# Nanobody variants against a plant P-type ATPase A domain

The target, a P-type ATPase A domain from land plants (Embryophyta): MARLAPKAKILRDGKWNEKDASMLVPGDMISIKLGDIIPADARLLDGDPLKIDQSALTGESLPVTKGPGDGVYSGSTCKQGEMEAVVLATGVHTFFGKAAHLVDSINQVGHFQKVSTKR

The starting nanobody, numbered sequentially along its chain: QVQLVESGGGLVQAGGSLRLSCVVSGSVSNIILMGWYRQAPGKQRELVAAIISLGRIYYVDSVKGRFTISKDNAKKTVYLQMNSLKPEDTADYFCNLIYLAGGVQDVWGQGTQVTVSS

Predicted complex (target, then binder):
């Protein structure tokens, strides 16, 4: 982590609190809003649709619109909207945190593709 | 491998009730989310209700007090009891299961249609 530990708005004990992103575990509820760097791989649940800038991770320059049921990746930036989400993976277990394993897993039937698929 | 089969949809008059069922086939552990989403034609898909790991149950505001999500572990089934149905509840309802098995697994059912007539 850089000079300051990342923060996340986490729902614990019925209350939203800002905590270090390092405290997140799968199943935690978080809130993602304009300006946030997404602290974990997550599934969007409910709220206003997000515009997500993935350029730091994928090189894709255009933000993508994400809504309920969509996946978002740790390290992406929220450029618009506010939505609640559930944490799926943190740290080395995130999609991009597993960079050494990503090439090997791409040849398998769609683990990460199925996480990100919407209909 | 793991598959979800929804049932219980149909046509019902406003004010009526339906119970949706989602049967999970296959062995599953480390479940993060079991839940229901819905999508009406031309609308964004929305979460309706979910049982999330760490014991949390979530409902979208529009269904609170009317819908109840539950599960039966012996039958490997997730239910959505839908009471006081309104025409705006008309949608295709999808069961979703997220679990960990070497990586994140995200499984969707084929959907079951609910139509609420006025």
């Amino acid at each position: 982590m850089a000079r300051l530990a990342p923060k996340a708005k986490i729902l614990r004990d019925g209350k939203w609190n800002e905590k270090d992103a390092s405290m997140l575990v799968p199943g935690d509820m978080i809130s993602i809003k304009l300006g946030d760097i997404i602290p974990a791989d997550a599934r969007l649940l409910d709220g206003d649709p997000l515009k997500i800038d993935q350029s730091a991770l994928t090189g894709e320059s255009l933000p993508v619109t994400k809504g309920p049921g969509d996946g978002v990746y740790s390290g992406s930036t929220c450029k618009q909207g506010e939505m609640e989400a559930v944490v799926l993976a943190t740290g080395v277990h995130t999609f991009f945190g597993k960079a050494a394993h990503l090439v090997d897993s791409i040849n398998q039937v769609g683990h990460f593709q199925k996480v990100s698929t919407k209909r | 491998q793991v598959q979800l089969v929804e049932s219980g949809g149909g046509l019902v008059q406003a004010g009526g009730s339906l119970r949706l069922s989602c049967v999970v086939s296959g062995s599953v552990s480390n479940i993060i989310l079991m839940g229901w989403y819905r999508q009406a034609p031309g609308k964004q898909r929305e979460l309706v209700a979910a049982i999330i790991s760490l014991g949390r149950i979530y409902y979208v505001d529009s269904v609170k007090g009317r819908f109840t999500i539950s599960k039966d572990n012996a039958k490997k089934t997730v239910y959505l009891q839908m009471n006081s149905l309104k025409p705006e509840d008309t949608a295709d309802y999808f069961c979703n299961l997220i679990y960990l098995a070497g990586g994140v697994q995200d499984v969707w059912g084929q959907g079951t249609q609910v139509t609420v007539s006025s």

All structures and outcomes here come from computer models, and none has been measured in an experiment.

## I to V at position 31, Y to F at position 58

The modelled interaction is essentially unchanged, so the starting design remains the incumbent. Binder position 31, in CDR1, has no lasting target contact either way. In CDR2, Y58 packs against target M29 and D46 and hydrogen-bonds to D46, whereas F58 lies against L45 and D46. Binder I32 also loses target L88. The hydroxyl at 58 seems dispensable.

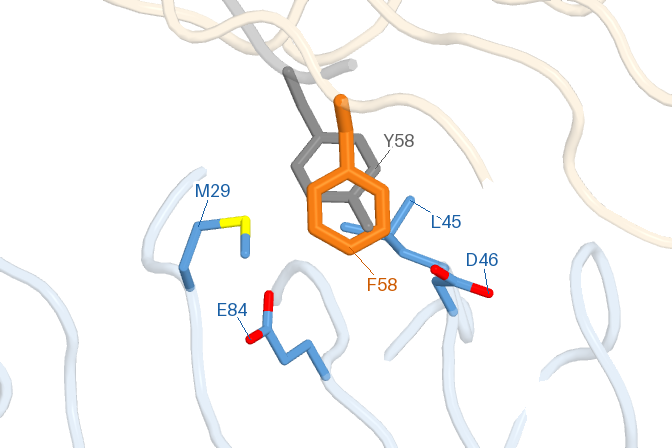
Y to F at position 58 near target M29, L45, D46 and E84, with the old side chain gray, the new one orange and target residues blue. Throughout, dashed lines are the polar contacts of just the one model drawn; the text goes by what most predictions agree on, which may be fewer bonds.

## L to E at position 100, V to L at position 104

This variant is expected to be a much weaker binder. In the incumbent's CDR3, V104 rests on target L88 and L100 grazes it. The variant has no reliable pose to inspect, but a charge beside that leucine or extra bulk against it could be responsible.

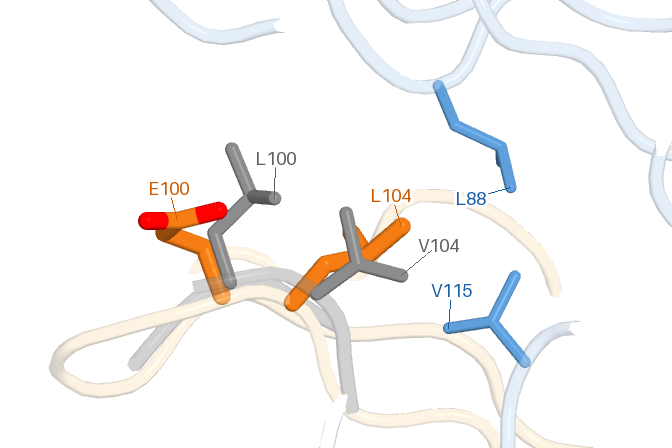
L to E at position 100 and V to L at position 104, overlaid on the earlier pose near target L88 and V115.

## I to V at position 32, Y to D at position 58

Together these changes are predicted to weaken binding sharply, and the model cannot place the binder with confidence. Valine shortens the CDR1 side chain that reaches target L88. Aspartate removes the ring at 58 and would put a negative charge beside target D46, a likely source of repulsion.

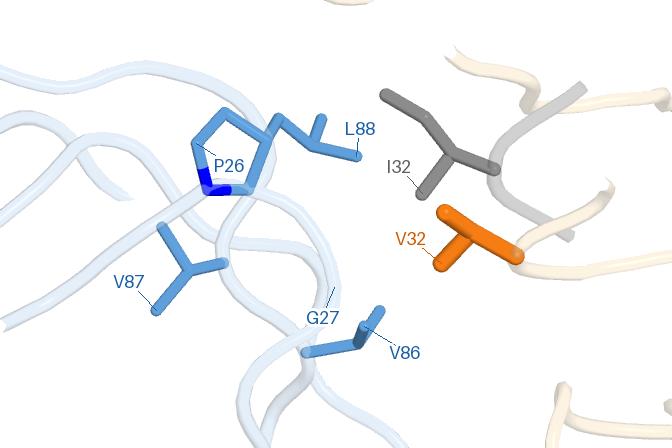
I to V at position 32 near target P26, G27, V86 and L88.

## L to Y at position 100, D to V at position 106

The modelled interaction gets much weaker, with no dependable pose. Binder D106, in CDR3, forms a salt bridge with target R43 that valine cannot make. That loss is the natural suspect, although the larger ring at 100, near target L88, may contribute.

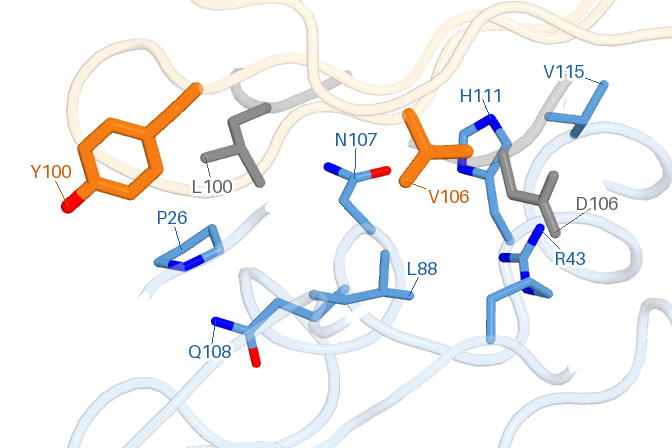
L to Y at position 100 and D to V at position 106 near target P26, R43 and L88.

## Y to W at position 58, I to Y at position 98

The variant is predicted to bind more weakly, and its placement is uncertain. Binder I98, in CDR3, normally packs against target R43 and L88, while Y58 lies on M29 and D46. Both replacements are larger, so crowding at either site is plausible.

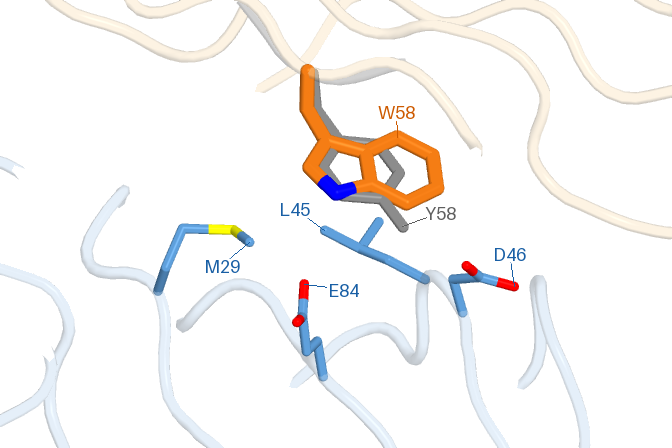
Y to W at position 58, overlaid on the earlier pose near target M29, L45, D46 and E84.

## L to V at position 33, I to Q at position 98

Predicted binding holds about level, and neither change is kept. In CDR1, V33 settles against target V86, which L33 only brushes. Q98 keeps the contact with target L88 and hydrogen-bonds to R43, while binder N96 loses its own bond to that arginine. Binder Y58 gains packing and a hydrogen bond with target E84. The gains and losses may simply cancel.

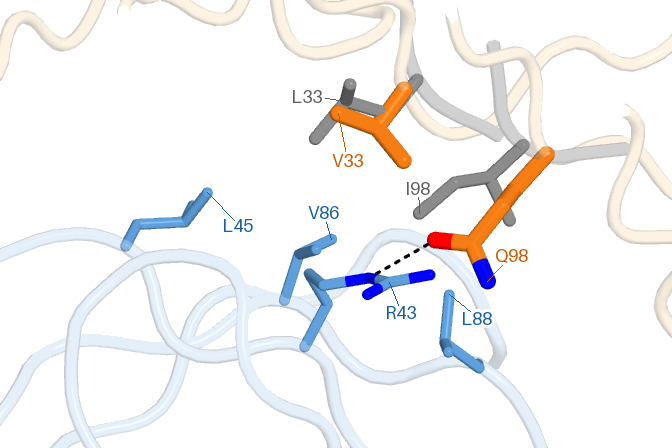
L to V at position 33 and I to Q at position 98 near target R43, L45, V86 and L88.

## I to Y at position 32, D to A at position 106

This pair is predicted to weaken binding greatly, leaving no trustworthy pose. Alanine gives up the salt bridge to target R43, and tyrosine puts a broad ring where I32 meets target L88. Either could do the damage.

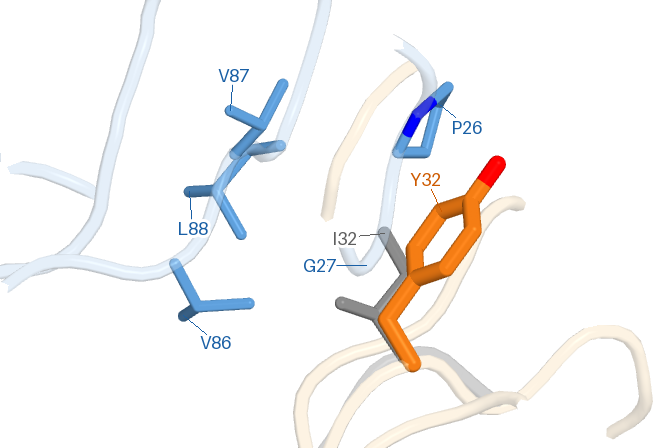
I to Y at position 32, overlaid on the earlier pose near target P26, G27, V86 and L88.

## R to F at position 56, L to V at position 100

The result is expected to be a weaker binder. In CDR2, F56 packs against target L11 and M29 just as R56 does, and V100 loses the faint touch of L100 on target L88. These small differences do not clearly explain the decline.

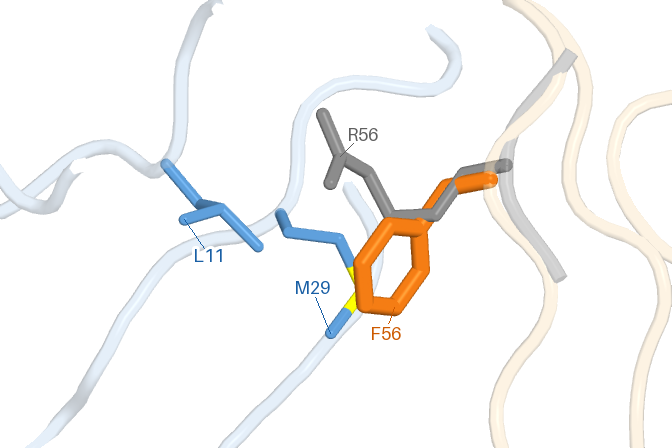
R to F at position 56 near target L11 and M29.

## N to Y at position 96, V to Y at position 104

The modelled interaction weakens substantially, and no convincing pose emerges. In the incumbent's CDR3, N96 hydrogen-bonds to target R43 and V104 packs against L88. Tyrosine may be too large for one or both places.

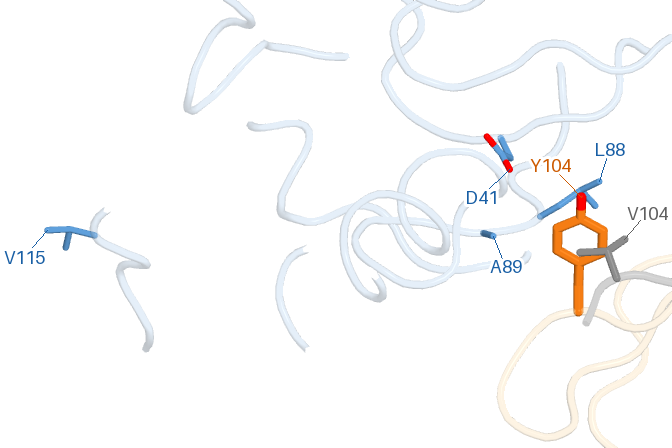
V to Y at position 104 near target D41, L88, A89 and V115.

## I to L at position 52, N to Y at position 96

This variant is predicted to bind far more weakly, again without a reliable pose. Binder I52, in CDR2, sits on target G27 and V86, and leucine's different branching could disturb that fit. Still, Y96 is common to this variant and the last, which casts suspicion on a ring beside target R43.

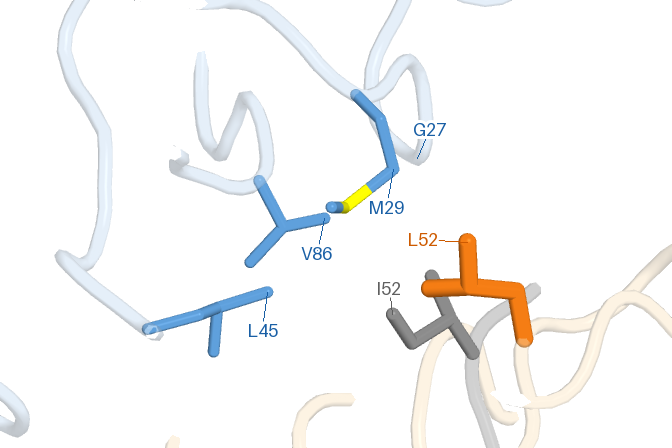
I to L at position 52 near target G27, M29, L45 and V86.

## L to R at position 33, L to N at position 54

These changes are predicted to weaken binding severely, and the binder's position becomes uncertain. L54, in CDR2, has no persistent target contact to lose. L33 lies near target L45 and V86, so arginine would bring a long, charged side chain to a hydrophobic patch close to target R43. That seems the likelier problem.

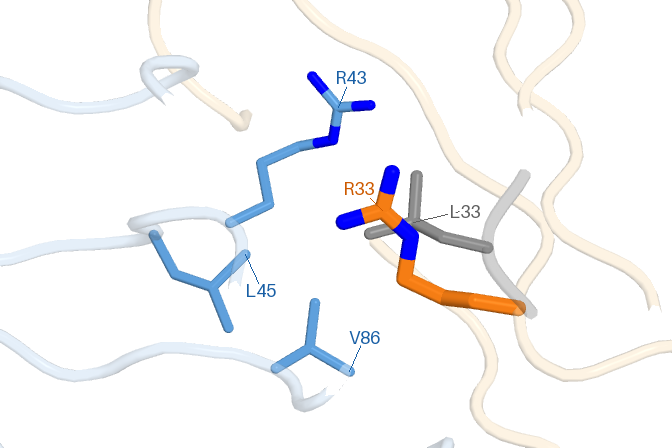
L to R at position 33 near target R43, L45 and V86.

## Y to K at position 58, D to W at position 106

The variant is expected to be a far weaker binder, with no credible pose. Lysine could in principle pair with target D46, but it gives up the ring's flat packing surface. Tryptophan removes the salt bridge to target R43, a loss shared with other poor variants.

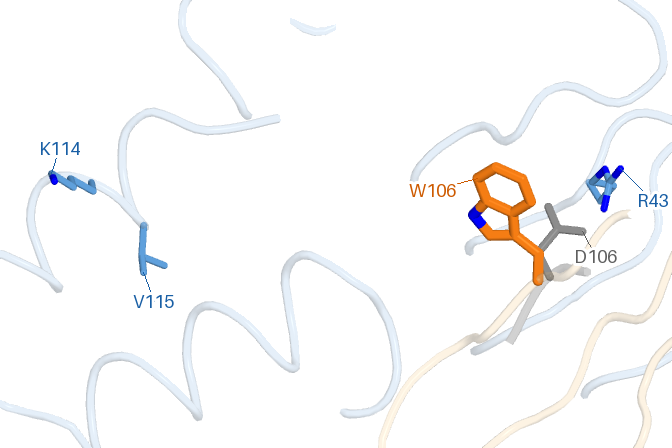
D to W at position 106 near target R43, K114 and V115.

## R to Y at position 56, Y to F at position 58

This variant is predicted to bind more tightly and becomes the incumbent. Where R56 lies on target L11 and M29, Y56 packs against M29 and L45 and hydrogen-bonds to E84. F58 trades its predecessor's M29 contact and bond to D46 for packing across target L45, D46 and P68. Binder I32 loses target L88, and framework L47 loses target L45. The two rings may cover this strand surface better together, though neither change is tested alone.

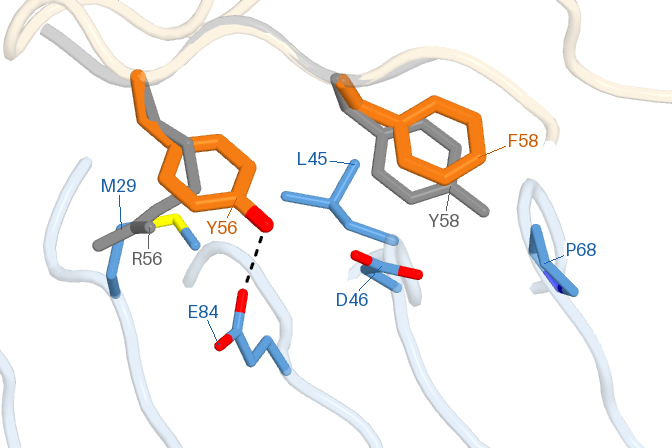
R to Y at position 56 and Y to F at position 58 near target M29, L45, D46, P68 and E84, with the old binder overlaid on the new pose.

## I to F at position 32, L to Y at position 33

The modelled interaction gets far weaker, and the pose is unresolved. In the new incumbent, I32 packs against target P26 and G27, while L33 skims R43, L45 and V86. Adjacent aromatic rings probably need more room than CDR1 has here.

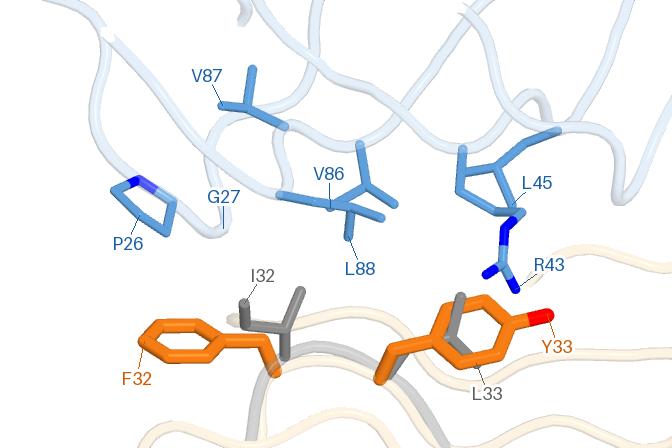
I to F at position 32 and L to Y at position 33, overlaid on the earlier pose near target P26, G27, R43, L45 and V86.

## I to V at position 52, D to E at position 106

The pair is predicted to strengthen binding, and both changes carry forward. V52 keeps the contact with target V86 and exchanges L45 for M29. E106 preserves the salt bridge to target R43 with a longer side chain. Binder I32 regains target L88, while N96 loses its hydrogen bond to R43. A slightly different seating may underlie the gain, but the credit cannot be divided.

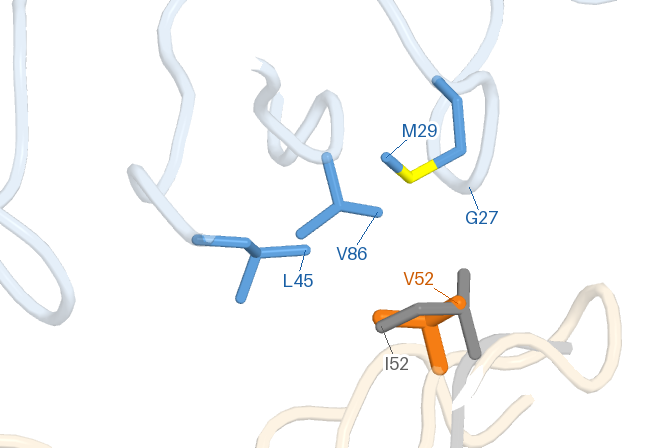
I to V at position 52 near target G27, M29, L45 and V86.

## L to V at position 33, Y to N at position 56

Predicted binding is about the same, so the incumbent stays. V33 again makes firmer contact with target V86 than L33 does. N56 only brushes target L11 and M29, which Y56 packs against in the incumbent. One effect may offset the other, or the ring at 56 may be optional.

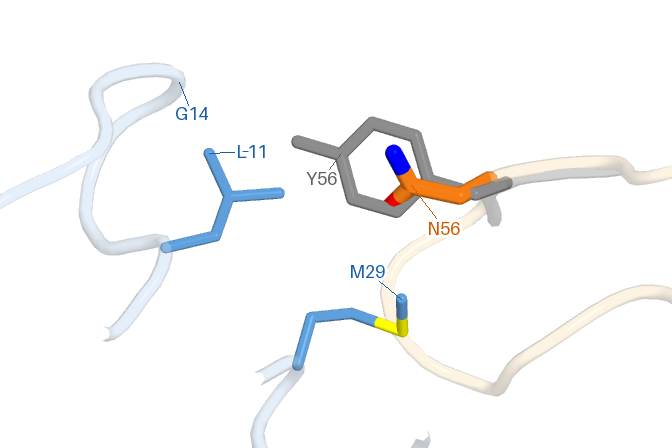
Y to N at position 56 near target L11, G14 and M29.

## S to W at position 53, E to Y at position 106

This variant is expected to be a much weaker binder and has no well-defined pose. S53, in CDR2, sits just off target G27, where tryptophan may not fit. Tyrosine at 106 also removes the charge that pairs with target R43.

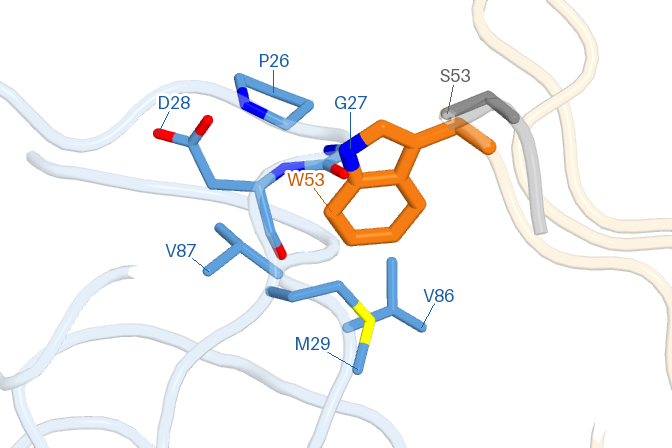
S to W at position 53, overlaid on the earlier pose near target P26, G27, M29 and V86.

## L to N at position 54, I to L at position 98

The modelled interaction gets stronger, and this variant takes over as the incumbent. Position 54 stays peripheral, its light contacts shifting from target G27 and M29 to L11 and M29. L98 packs against target R43, whereas I98 rests on L88, and binder V104 now covers L88. CDR3 may thus fit both residues better, although N54 could contribute. Its presence here also suggests that R33 was the trouble in their earlier pairing.

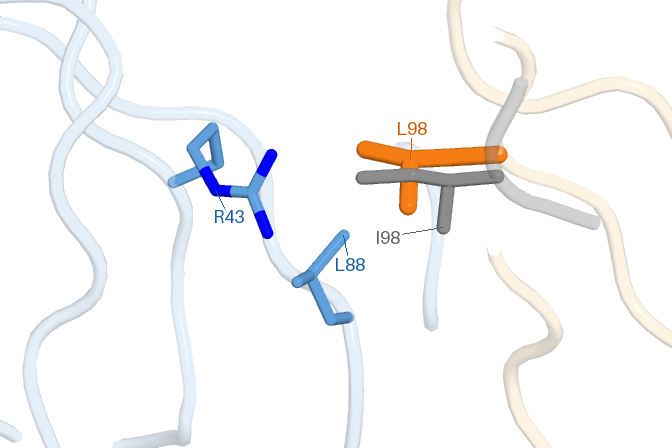
I to L at position 98 near target R43 and L88.

## N to L at position 96, L to H at position 98

The predicted strength of binding hardly moves, and the incumbent is retained. Position 96 only grazes target R43 with either side chain. H98 replaces packing on R43 with a hydrogen bond and also contacts target L88. Meanwhile binder I32 loses target V86 and L88, and framework Y37 loses its bond to R43, perhaps cancelling the gain.

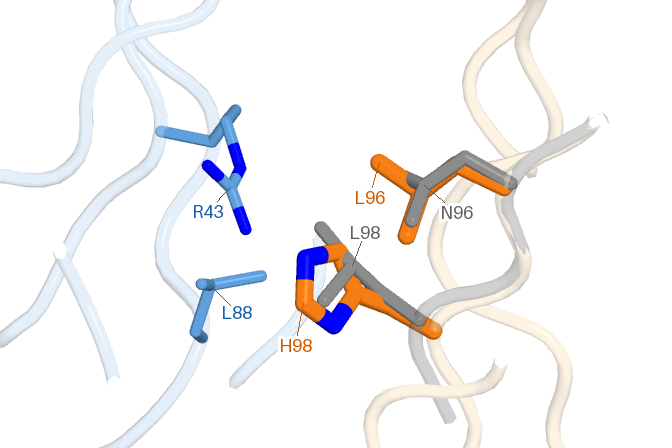
N to L at position 96 and L to H at position 98 near target R43 and L88, with the old binder overlaid on the new pose.

## The final design and what the target favors

The best design overall carries V52, N54, Y56, F58, L98 and E106: QVQLVESGGGLVQAGGSLRLSCVVSGSVSNIILMGWYRQAPGKQRELVAAIVSNGYIFYVDSVKGRFTISKDNAKKTVYLQMNSLKPEDTADYFCNLLYLAGGVQEVWGQGTQVTVSS

It is predicted to bind much more tightly than the starting nanobody, and its interface is modelled with confidence.

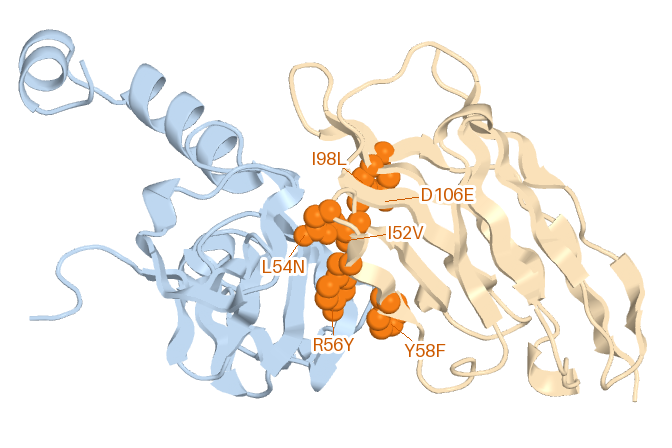
The final complex, with the target pale blue, the binder pale orange and the side chains that differ from the start as orange spheres.

The predictions most consistently favor an acidic residue at binder position 106 to pair with target R43. Every variant lacking it is expected to bind far more weakly, although each carries another change too. Binder L98 packs against the same arginine, and framework Y37 hydrogen-bonds to it and to the backbone of target G69. Q or H at 98 appears tolerable.

Across target M29, L45, D46, P68 and E84, the models favor Y56 and F58, with the tyrosine bonding to E84 and compact V52 resting on M29. Position 58 accepts F or Y, while variants with D, K or W there fare worse.

Around target P26, V86 and L88, the preference is for the existing aliphatic side chains: I32 on V86 and L88, L100 on P26 and V104 on L88, with L or V at 33. The predictions argue against large aromatics at binder positions 32, 33, 53, 96, 98, 100 and 104, and against R at 33 or E at 100, though these all come from paired changes. Overall, they favor one preserved salt bridge, a pair of CDR2 rings and modestly sized hydrophobic side chains fitted to the target's strands.